The target is the HTH-type transcriptional regulator YazB from Bacillales.

Target sequence: MEKFDLAPRIRAFRKLKGYTQTELAEKMGVSVSIIGAIERGTRHADAKTLNRIAEVLGLDPDEIGTPGSARKEWNS

Starting antibody Fv, with residues numbered sequentially along each chain: VH: QVQLQQSGAELVKPGASVKLSCKASGYTFTSRAMNWVRQRPEQGLEWIGWIYPGSGSTQYNEKFKGKATLTTDTSSSTAYMQLSRLTSEDSAVYFCARQSFPGGLAYWGQGTLVTVSA VL: DIVMTQSPATLSVTPGDRVSLSCRASQSIRNALHWYQQKSHESPRLLIKYAKMLASGIPSRFSGSGSGSDFTLSINSVEPEDVGVYYCQNDFDKLRTFGAGTKLELK

A model of the two together, with the target as the first chain:
């Protein structure tokens, strides 16, 4: 069973790194609506897209894919 | 409660290698990066690198490539750093520190003193 | 590489003083800055995450501000136990570089 939800983790990292959805979309070369849908969980982000998000945000892909709830982990 | 227990002080000769350990408890060892940080006498903190224990993925400070090698043993929840070809410049306290989600080093080991003496 | 510059190098204070410690990045790191405290003979302690977020168990007299390339750690009423060295750390890219530190000492 997968114990984590990538959508809220992506949103959390984007906000904490100080990017707007528009800025992330621009750096990725995609529309802002795509970033919004990914963060809401209404659009699937494949491995290539997740790798690109991690690259733009200065993360290793394992950091995004690490198990656990984003809310619980912010205080540990 | 998260705990990082580091191996004891090392007194070694120039040219030798040493392998430092950091035993983790109180969390899922594979879920967070383990970082290593050097502090030489009267100097600041220097980030050495990190390792994700599950995948083995690493990132190194360029200054420490060839000097430090990061590994883990997931069956014992232990992270290792091997320091090779030691010189007096490598005499320092070496910390392990667990990366917190979504960032920052919230948990630190007690440090291991390495003294390189002829 | 992103260079983190801390000032002043040393700050001498009296208990009760309000103090501010500066950290500047060589390029914008947006909000991706952490602050640590290291007391003599101890391991570093995370104080502030992402410029402004107080870490667990940290007294409320500590606060962080700033974004982009200019950041400040503030202590609104210094206590004797606050003596130590304070480090900022970049977390914008995969290289987790530290500043050189600001030593806080009693007059």
């Amino acid at each position: 069973m997968e114990k984590f939800d990538l959508a809220p983790r992506i949103r959390a990292f984007r906000k904490l790194k100080g990017y707007t959805q528009t800025e992330l979309a621009e750096k990725m070369g995609v529309s802002v609506s795509i970033i919004g849908a990914i963060e809401r969980g209404t659009r699937h982000a494949d491995a290539k897209t997740l790798n690109r998000i991690a690259e733009v945000l200065g993360l290793d892909p394992d950091e995004i894919g690490t198990p656990g709830s984003a809310r619980k982990e912010w205080n540990s | 409660q998260v705990q990082l227990q580091q191996s004891g002080a090392e007194l070694v000769k120039p040219g030798a290698s040493v392998k430092l350990s950091c035993k983790a408890s109180g969390y899922t060892f594979t879920s967070r990066a383990m970082n290593w940080v050097r502090q030489r006498p009267e100097q600041g903190l220097e980030w050495i690198g990190w390792i994700y224990p599950g995948s083995g993925s690493t990132q190194y400070n360029e200054k420490f490539k060839g000097k430090a090698t990061l590994t883990t043993d997931t069956s014992s929840s232990t992270a290792y750093m091997q320091l090779s070809r030691l010189t007096s410049e490598d005499s320092a306290v070496y910390f392990c520190a667990r990366q917190s989600f979504p960032g920052g080093l919230a948990y630190w080991g007690q440090g291991t003193l390495v003294t390189v003496s002829a | 590489d992103i260079v983190m510059t801390q000032s002043p190098a040393t700050l001498s204070v009296t208990p009760g003083d309000r103090v501010s410690l500066s950290c500047r990045a060589s390029q914008s790191i947006r909000n991706a800055l952490h602050w640590y405290q290291q007391k003599s003979h101890e391991s570093p302690r995370l104080l502030i995450k992402y410029a402004k977020m107080l870490a667990s168990g940290i007294p409320s007299r500590f606060s962080g501000s700033g974004s982009g390339s200019d950041f400040t750690l503030s202590i609104n009423s210094v206590e004797p136990e606050d003596v130590g060295v304070y480090y900022c750390q970049n977390d914008f890219d995969k290289l987790r570089t530290f500043g050189a530190g600001t030593k806080l000492e009693l007059k």

All structures and binding effects described here are computed predictions, not experimental measurements.

## Candidate 1: light K94→M

After light K94→M, the binder is predicted to bind more loosely. The change replaces a positive side chain in CDR-L3 with a neutral, hydrophobic one. Neither version can be placed reliably on the target, so contacts cannot explain the loss. The starting design remains the baseline.

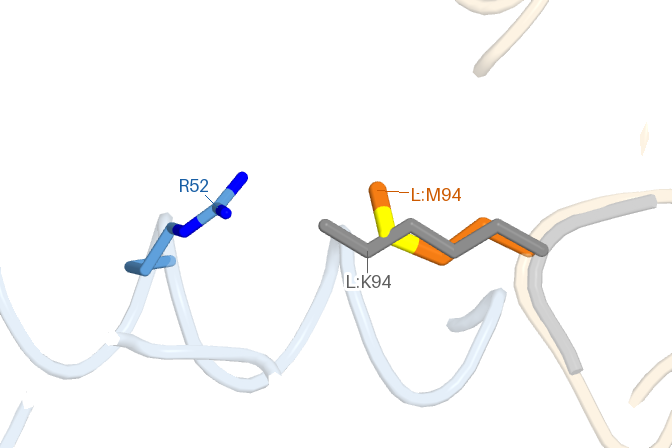
Light K94→M and target R52, with the old binder laid onto the new pose, the old side chain in gray, the new one in orange and the target residue in blue. Here and below, any dashes link polar atoms that lie close in one sampled model; the discussion ignores those that don't recur across predictions.

## Candidate 2: light N31→L

The predicted consequence of light N31→L is a gain in complex formation. The baseline has no dependable binding geometry, whereas light L31, in CDR-L1, rests against target G18 and forms a main-chain hydrogen bond with the backbone of target K17. Leucine may help seat the loop where a target helix ends. This candidate becomes the baseline.

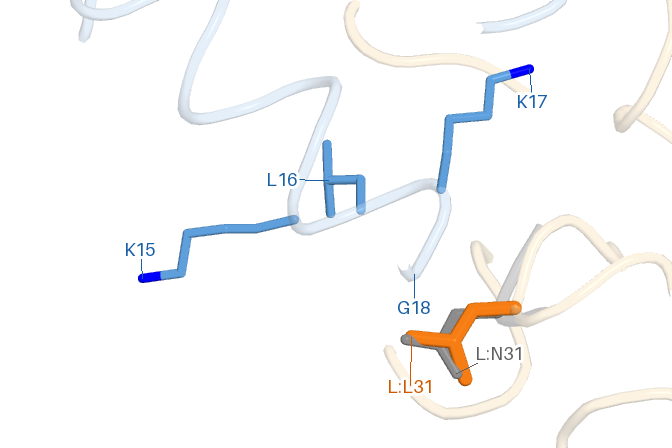
Light N31→L with target K15, L16, K17 and G18.

## Candidate 3: heavy F101→Y

Swapped into the baseline, heavy F101→Y leaves predicted binding about the same. Either ring in CDR-H3 lies against target R9, F13, E73 and W74. With tyrosine, the backbone hydrogen bonds to target N75 and S76 disappear, as does that between light L31 and target K17. The preserved aromatic packing may be why these losses matter little. The baseline keeps phenylalanine.

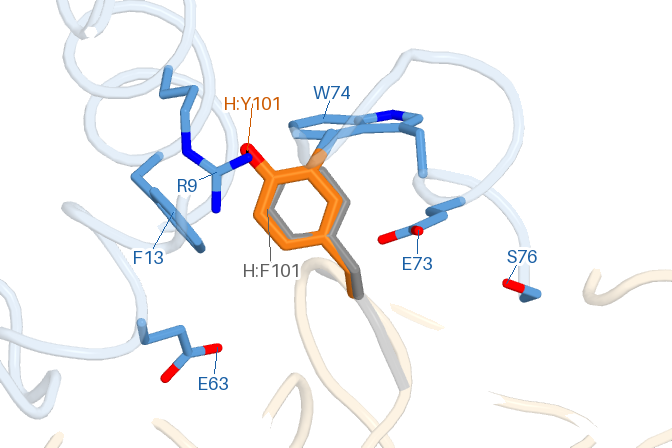
Heavy F101→Y with target R9, F13, E63, E73, W74 and S76.

## Candidate 4: light D91→R/D93→T

When light D91→R/D93→T is introduced, the modelled complex is tighter. In CDR-L3, light D91 forms a salt bridge with target K17. Arginine keeps the backbone hydrogen bond to that lysine, but bridges instead to target D60 and E63 and bonds to the backbone of target G58. Light residue 93 only grazes G58 in either form.

Target D60 also gains a salt bridge from light R96 and a hydrogen bond from heavy Y52, while heavy Y52, S55 and S57 lose contacts with target E63, D62 and D60, respectively. Matching this acidic patch plausibly outweighs placing arginine near the positive K17, although neither change is tested alone. Both are carried forward.

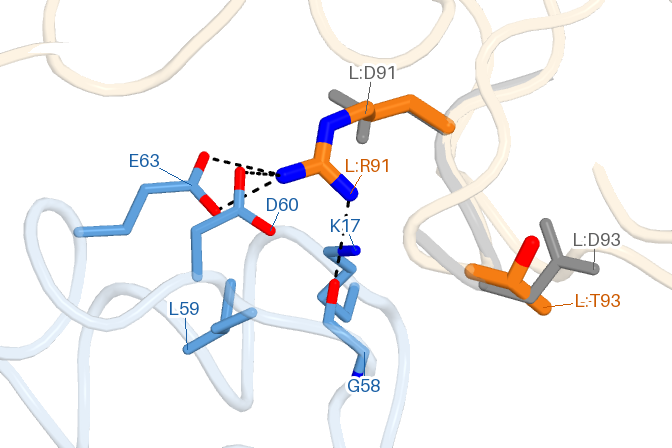
Light D91→R/D93→T with target K17, G58, L59, D60 and E63.

## Candidate 5: light R96→Q

After light R96→Q, the binder is expected to bind far more loosely. The CDR-L3 arginine pairs with target D60, whereas the shorter, neutral glutamine makes no lasting contact. Heavy Y52 also loses its hydrogen bond to D60. New contacts from heavy W50 to target D60 and P61, and from light R30 to target K17, do not compensate, suggesting that the charge pair is important. Arginine stays.

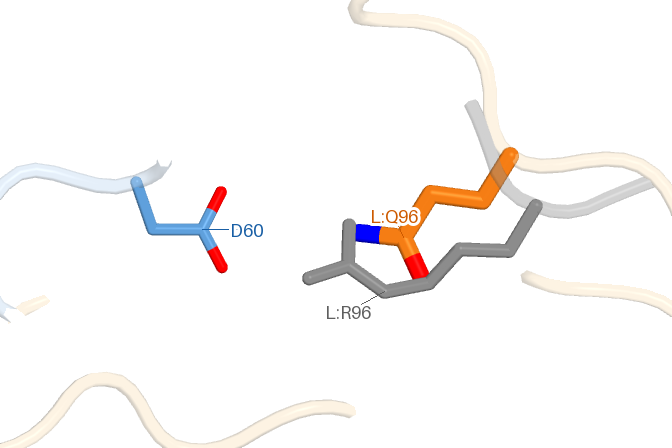
Light R96→Q with target D60.

## Candidate 6: light F92→L

For light F92→L, the computed effect on complex formation is a large gain. Phenylalanine in CDR-L3 leans on target Y19; leucine gives up that contact and bonds through its backbone to target K17. Heavy W50 takes over from heavy Y52 in hydrogen bonding to target D60 and also meets target P61, while the backbone of heavy A33 bonds to target D62. The smaller side chain may let both chains settle more favorably. The change enters the baseline.

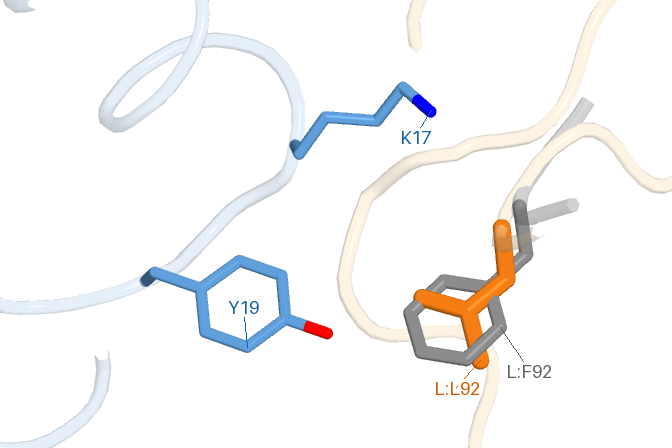
Light F92→L with target K17 and Y19.

## Candidate 7: light K94→T

Placed in the baseline, light K94→T does not appreciably alter predicted binding. The CDR-L3 lysine lies against target G58, while threonine only brushes target G58, L59 and D60. Lysine forms no salt bridge here, so its charge appears to contribute little in this pose. The change is not kept.

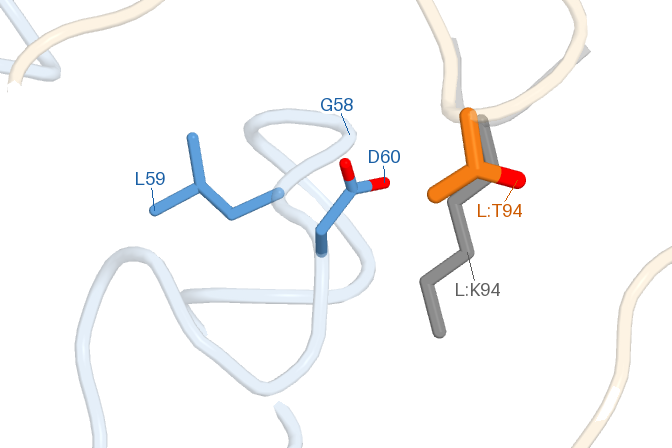
Light K94→T with target G58, L59 and D60.

## Candidate 8: light S56→R

When light S56→R is introduced, the modelled complex is about as tight as before. Serine and arginine at this CDR-L2 position both touch target N75. The added length and charge find no new partner, which probably explains the neutral result. The baseline retains serine.

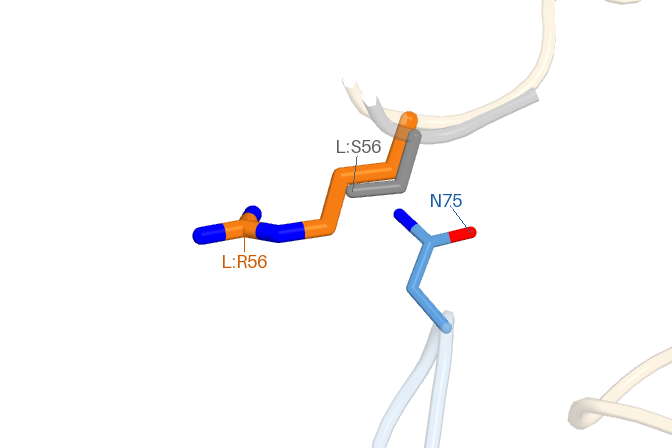
Light S56→R with target N75.

## Candidate 9: heavy A33→Y/S100→A

After heavy A33→Y/S100→A, predicted binding is much looser. In CDR-H1, tyrosine presses against target D60, P61 and D62, but the backbone hydrogen bond that alanine makes to D62 is gone, and heavy W50 loses its hold on D60 and P61. In CDR-H3, heavy residue 100 trades packing against target N75 for a glancing contact with target S76.

Heavy F101 gains contact with target E63, and light K94 a salt bridge with target E55, without offsetting the loss. The bulky tyrosine may displace heavy W50, although the two changes cannot be separated. Neither is kept.

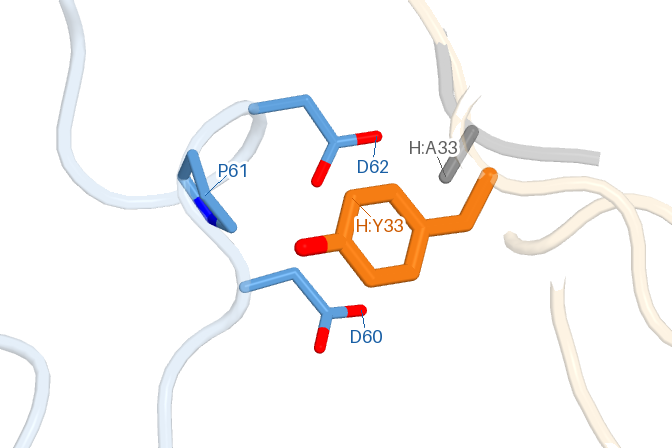
Heavy A33→Y with target D60, P61 and D62.

## Candidate 10: heavy Q99→D/light R91→Q

The predicted consequence of heavy Q99→D/light R91→Q is a large loss in complex formation. Heavy Q99 in CDR-H3 hydrogen bonds to target D60 and E63; aspartate instead puts a negative charge beside E63. Light Q91 keeps only the backbone bond to target K17, losing arginine's links to target G58, D60 and E63.

The binder shifts, gaining contacts from heavy Y52 and S55 to the acidic patch and losing the bonds from heavy R32 to target S76. Both changes plausibly spoil the charge match, in unknown proportions. The baseline stands.

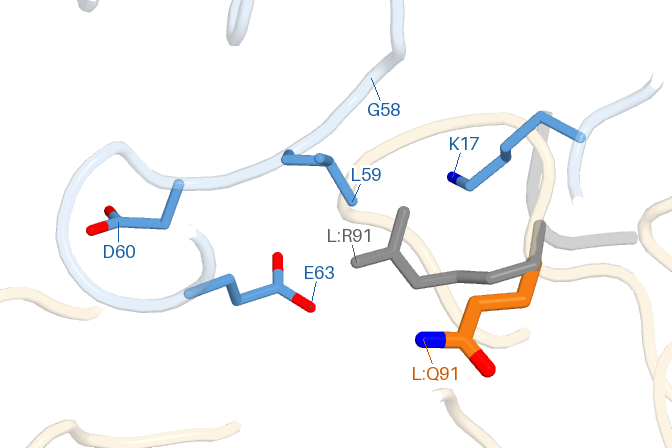
Light R91→Q with target K17, G58, L59, D60 and E63.

## Candidate 11: heavy Y52→R/P102→G

Swapped into the baseline, heavy Y52→R/P102→G severely impairs predicted binding. In CDR-H2, tyrosine contacts target P61 and D62, whereas arginine keeps only D62 and adds a salt bridge to it. In CDR-H3, proline nestles against target F13, L16 and W74, but glycine scarcely reaches F13. Heavy R32 also loses its bonds to target S76. Lost hydrophobic packing and a more flexible loop may outweigh the new charge pair, though neither change is isolated. Both are discarded.

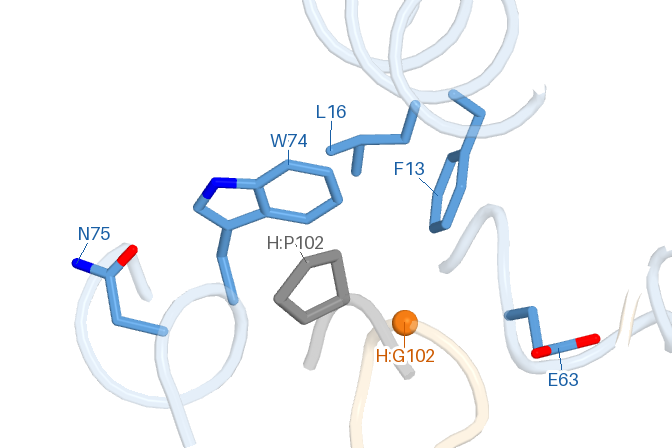
Heavy P102→G with target F13, L16, E63, W74 and N75.

## Candidate 12: light L92→Y

When light L92→Y is introduced, the modelled complex is weaker. Tyrosine lies against target Y19 and hydrogen bonds to it, but the CDR-L3 backbone bond to target K17 is lost. Heavy A33, W50 and Y52 also lose interactions with target D62, D60 and P61, respectively. As with phenylalanine, an aromatic ring here seems to engage Y19 at the expense of the wider interface. Leucine stays.

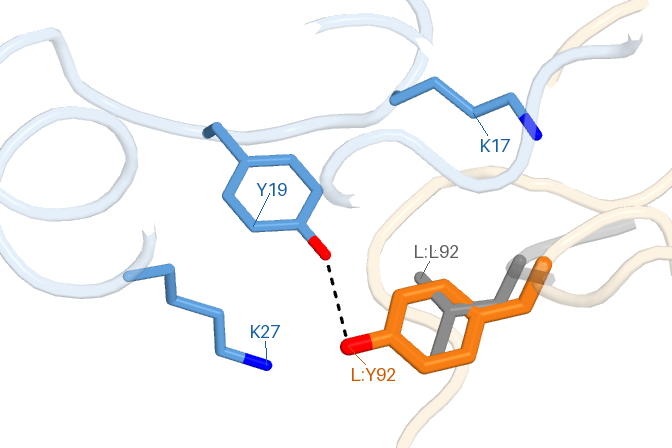
Light L92→Y with target K17, Y19 and K27.

## Candidate 13: light Y50→N/S56→T

After light Y50→N/S56→T, both in CDR-L2, the binder is expected to bind far more loosely. Tyrosine covers target L16 and K17, whereas asparagine reaches only L16. Threonine does not maintain serine's contact with target N75. Heavy T28 and R32 gain hydrogen bonds to target E73, while heavy R32 loses a bond to target S76 and heavy F101 leaves target K72. Since light position 56 tolerates arginine, the missing ring is a plausible cause, but threonine may also contribute. Neither change is kept.

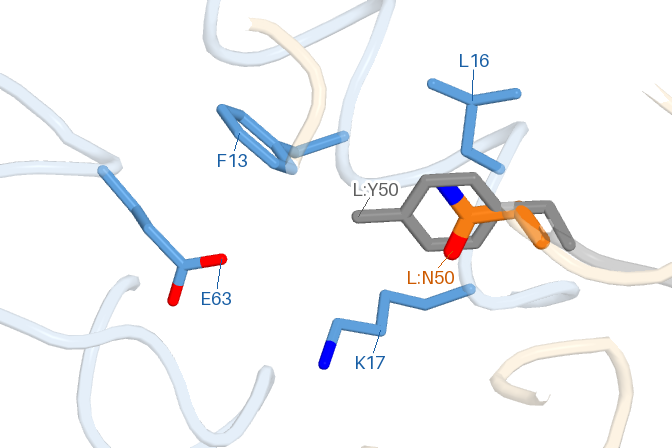
Light Y50→N with target F13, L16, K17 and E63.

## Candidate 14: light R91→F

For light R91→F, the computed effect on complex formation is a large loss. Phenylalanine keeps the CDR-L3 backbone bond to target K17 and rests against that residue, but cannot reproduce the salt bridges to target D60 and E63 or the hydrogen bond to target G58. Packing elsewhere grows at heavy F101 and light L31 and recedes at light M53 and K94. This single change suggests that arginine's polar interactions outweigh any repulsion from K17. The baseline is unchanged.

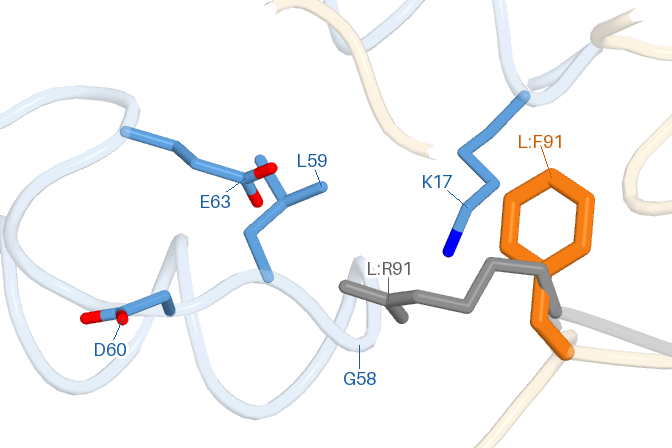
Light R91→F with target K17, G58, L59, D60 and E63.

## Candidate 15: light L31→I

Placed in the baseline, light L31→I impairs predicted binding. Isoleucine in CDR-L1 still touches target G18 and adds target L16, but the main-chain hydrogen bond with target K17 disappears. Its branch lies closer to the backbone than leucine's and may disturb the geometry of that bond. Leucine is retained.

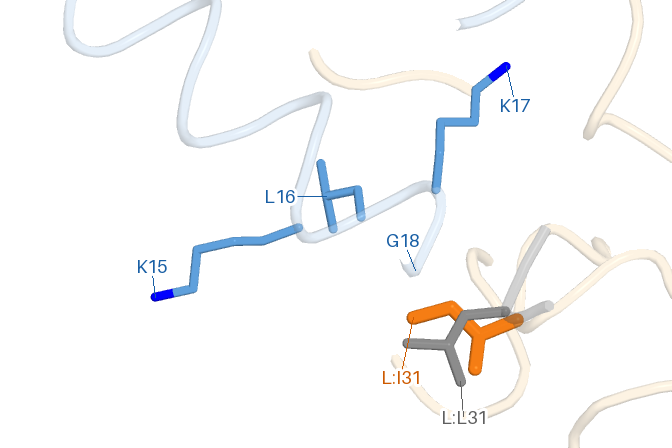
Light L31→I with target K15, L16, K17 and G18.

## The resulting design

The best design overall is candidate 6, which carries light N31→L/D91→R/F92→L/D93→T and an unchanged heavy chain. It is predicted to bind far better than the starting design, with a confidently modelled interface.

Final sequence: VH: QVQLQQSGAELVKPGASVKLSCKASGYTFTSRAMNWVRQRPEQGLEWIGWIYPGSGSTQYNEKFKGKATLTTDTSSSTAYMQLSRLTSEDSAVYFCARQSFPGGLAYWGQGTLVTVSA VL: DIVMTQSPATLSVTPGDRVSLSCRASQSIRLALHWYQQKSHESPRLLIKYAKMLASGIPSRFSGSGSGSDFTLSINSVEPEDVGVYYCQNRLTKLRTFGAGTKLELK

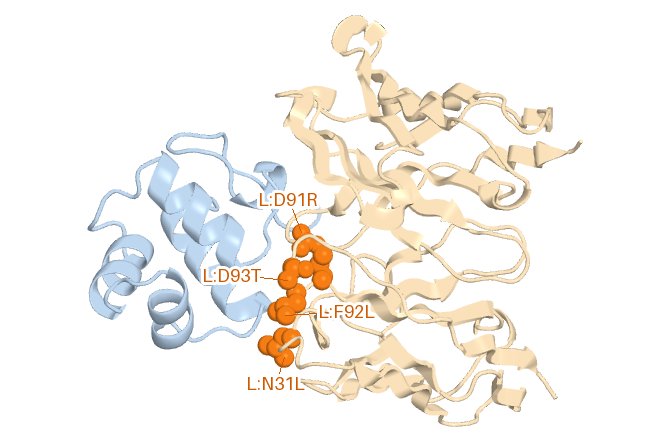
The whole final complex, with the target in pale blue, the binder in pale orange and the side chains that differ from the start as orange spheres.

## What the predictions favor

At the target's acidic patch of D60, D62 and E63, the predictions favor arginine at light 91 and 96, each supported by a single-change comparison. Hydrogen-bond donors at heavy Q99 and W50 and a small residue at heavy 33 also appear to suit this patch.

Around target K17 and G18, they favor leucine at light 31 and 92, apparently because it permits backbone hydrogen bonds. Over target F13, L16 and W74, either phenylalanine or tyrosine serves at heavy 101. Proline at heavy 102 and tyrosine at light 50 seem worth keeping, although that evidence comes from paired changes. Light 56 accepts arginine and light 94 accepts threonine, with no predicted gain.

The predictions argue against removing positive charge at light 91 or 96, placing an aromatic ring at light 92, or using isoleucine at light 31. Less certainly, they disfavor an acid at heavy 99, bulk at heavy 33, and smaller side chains over the target's hydrophobic surface.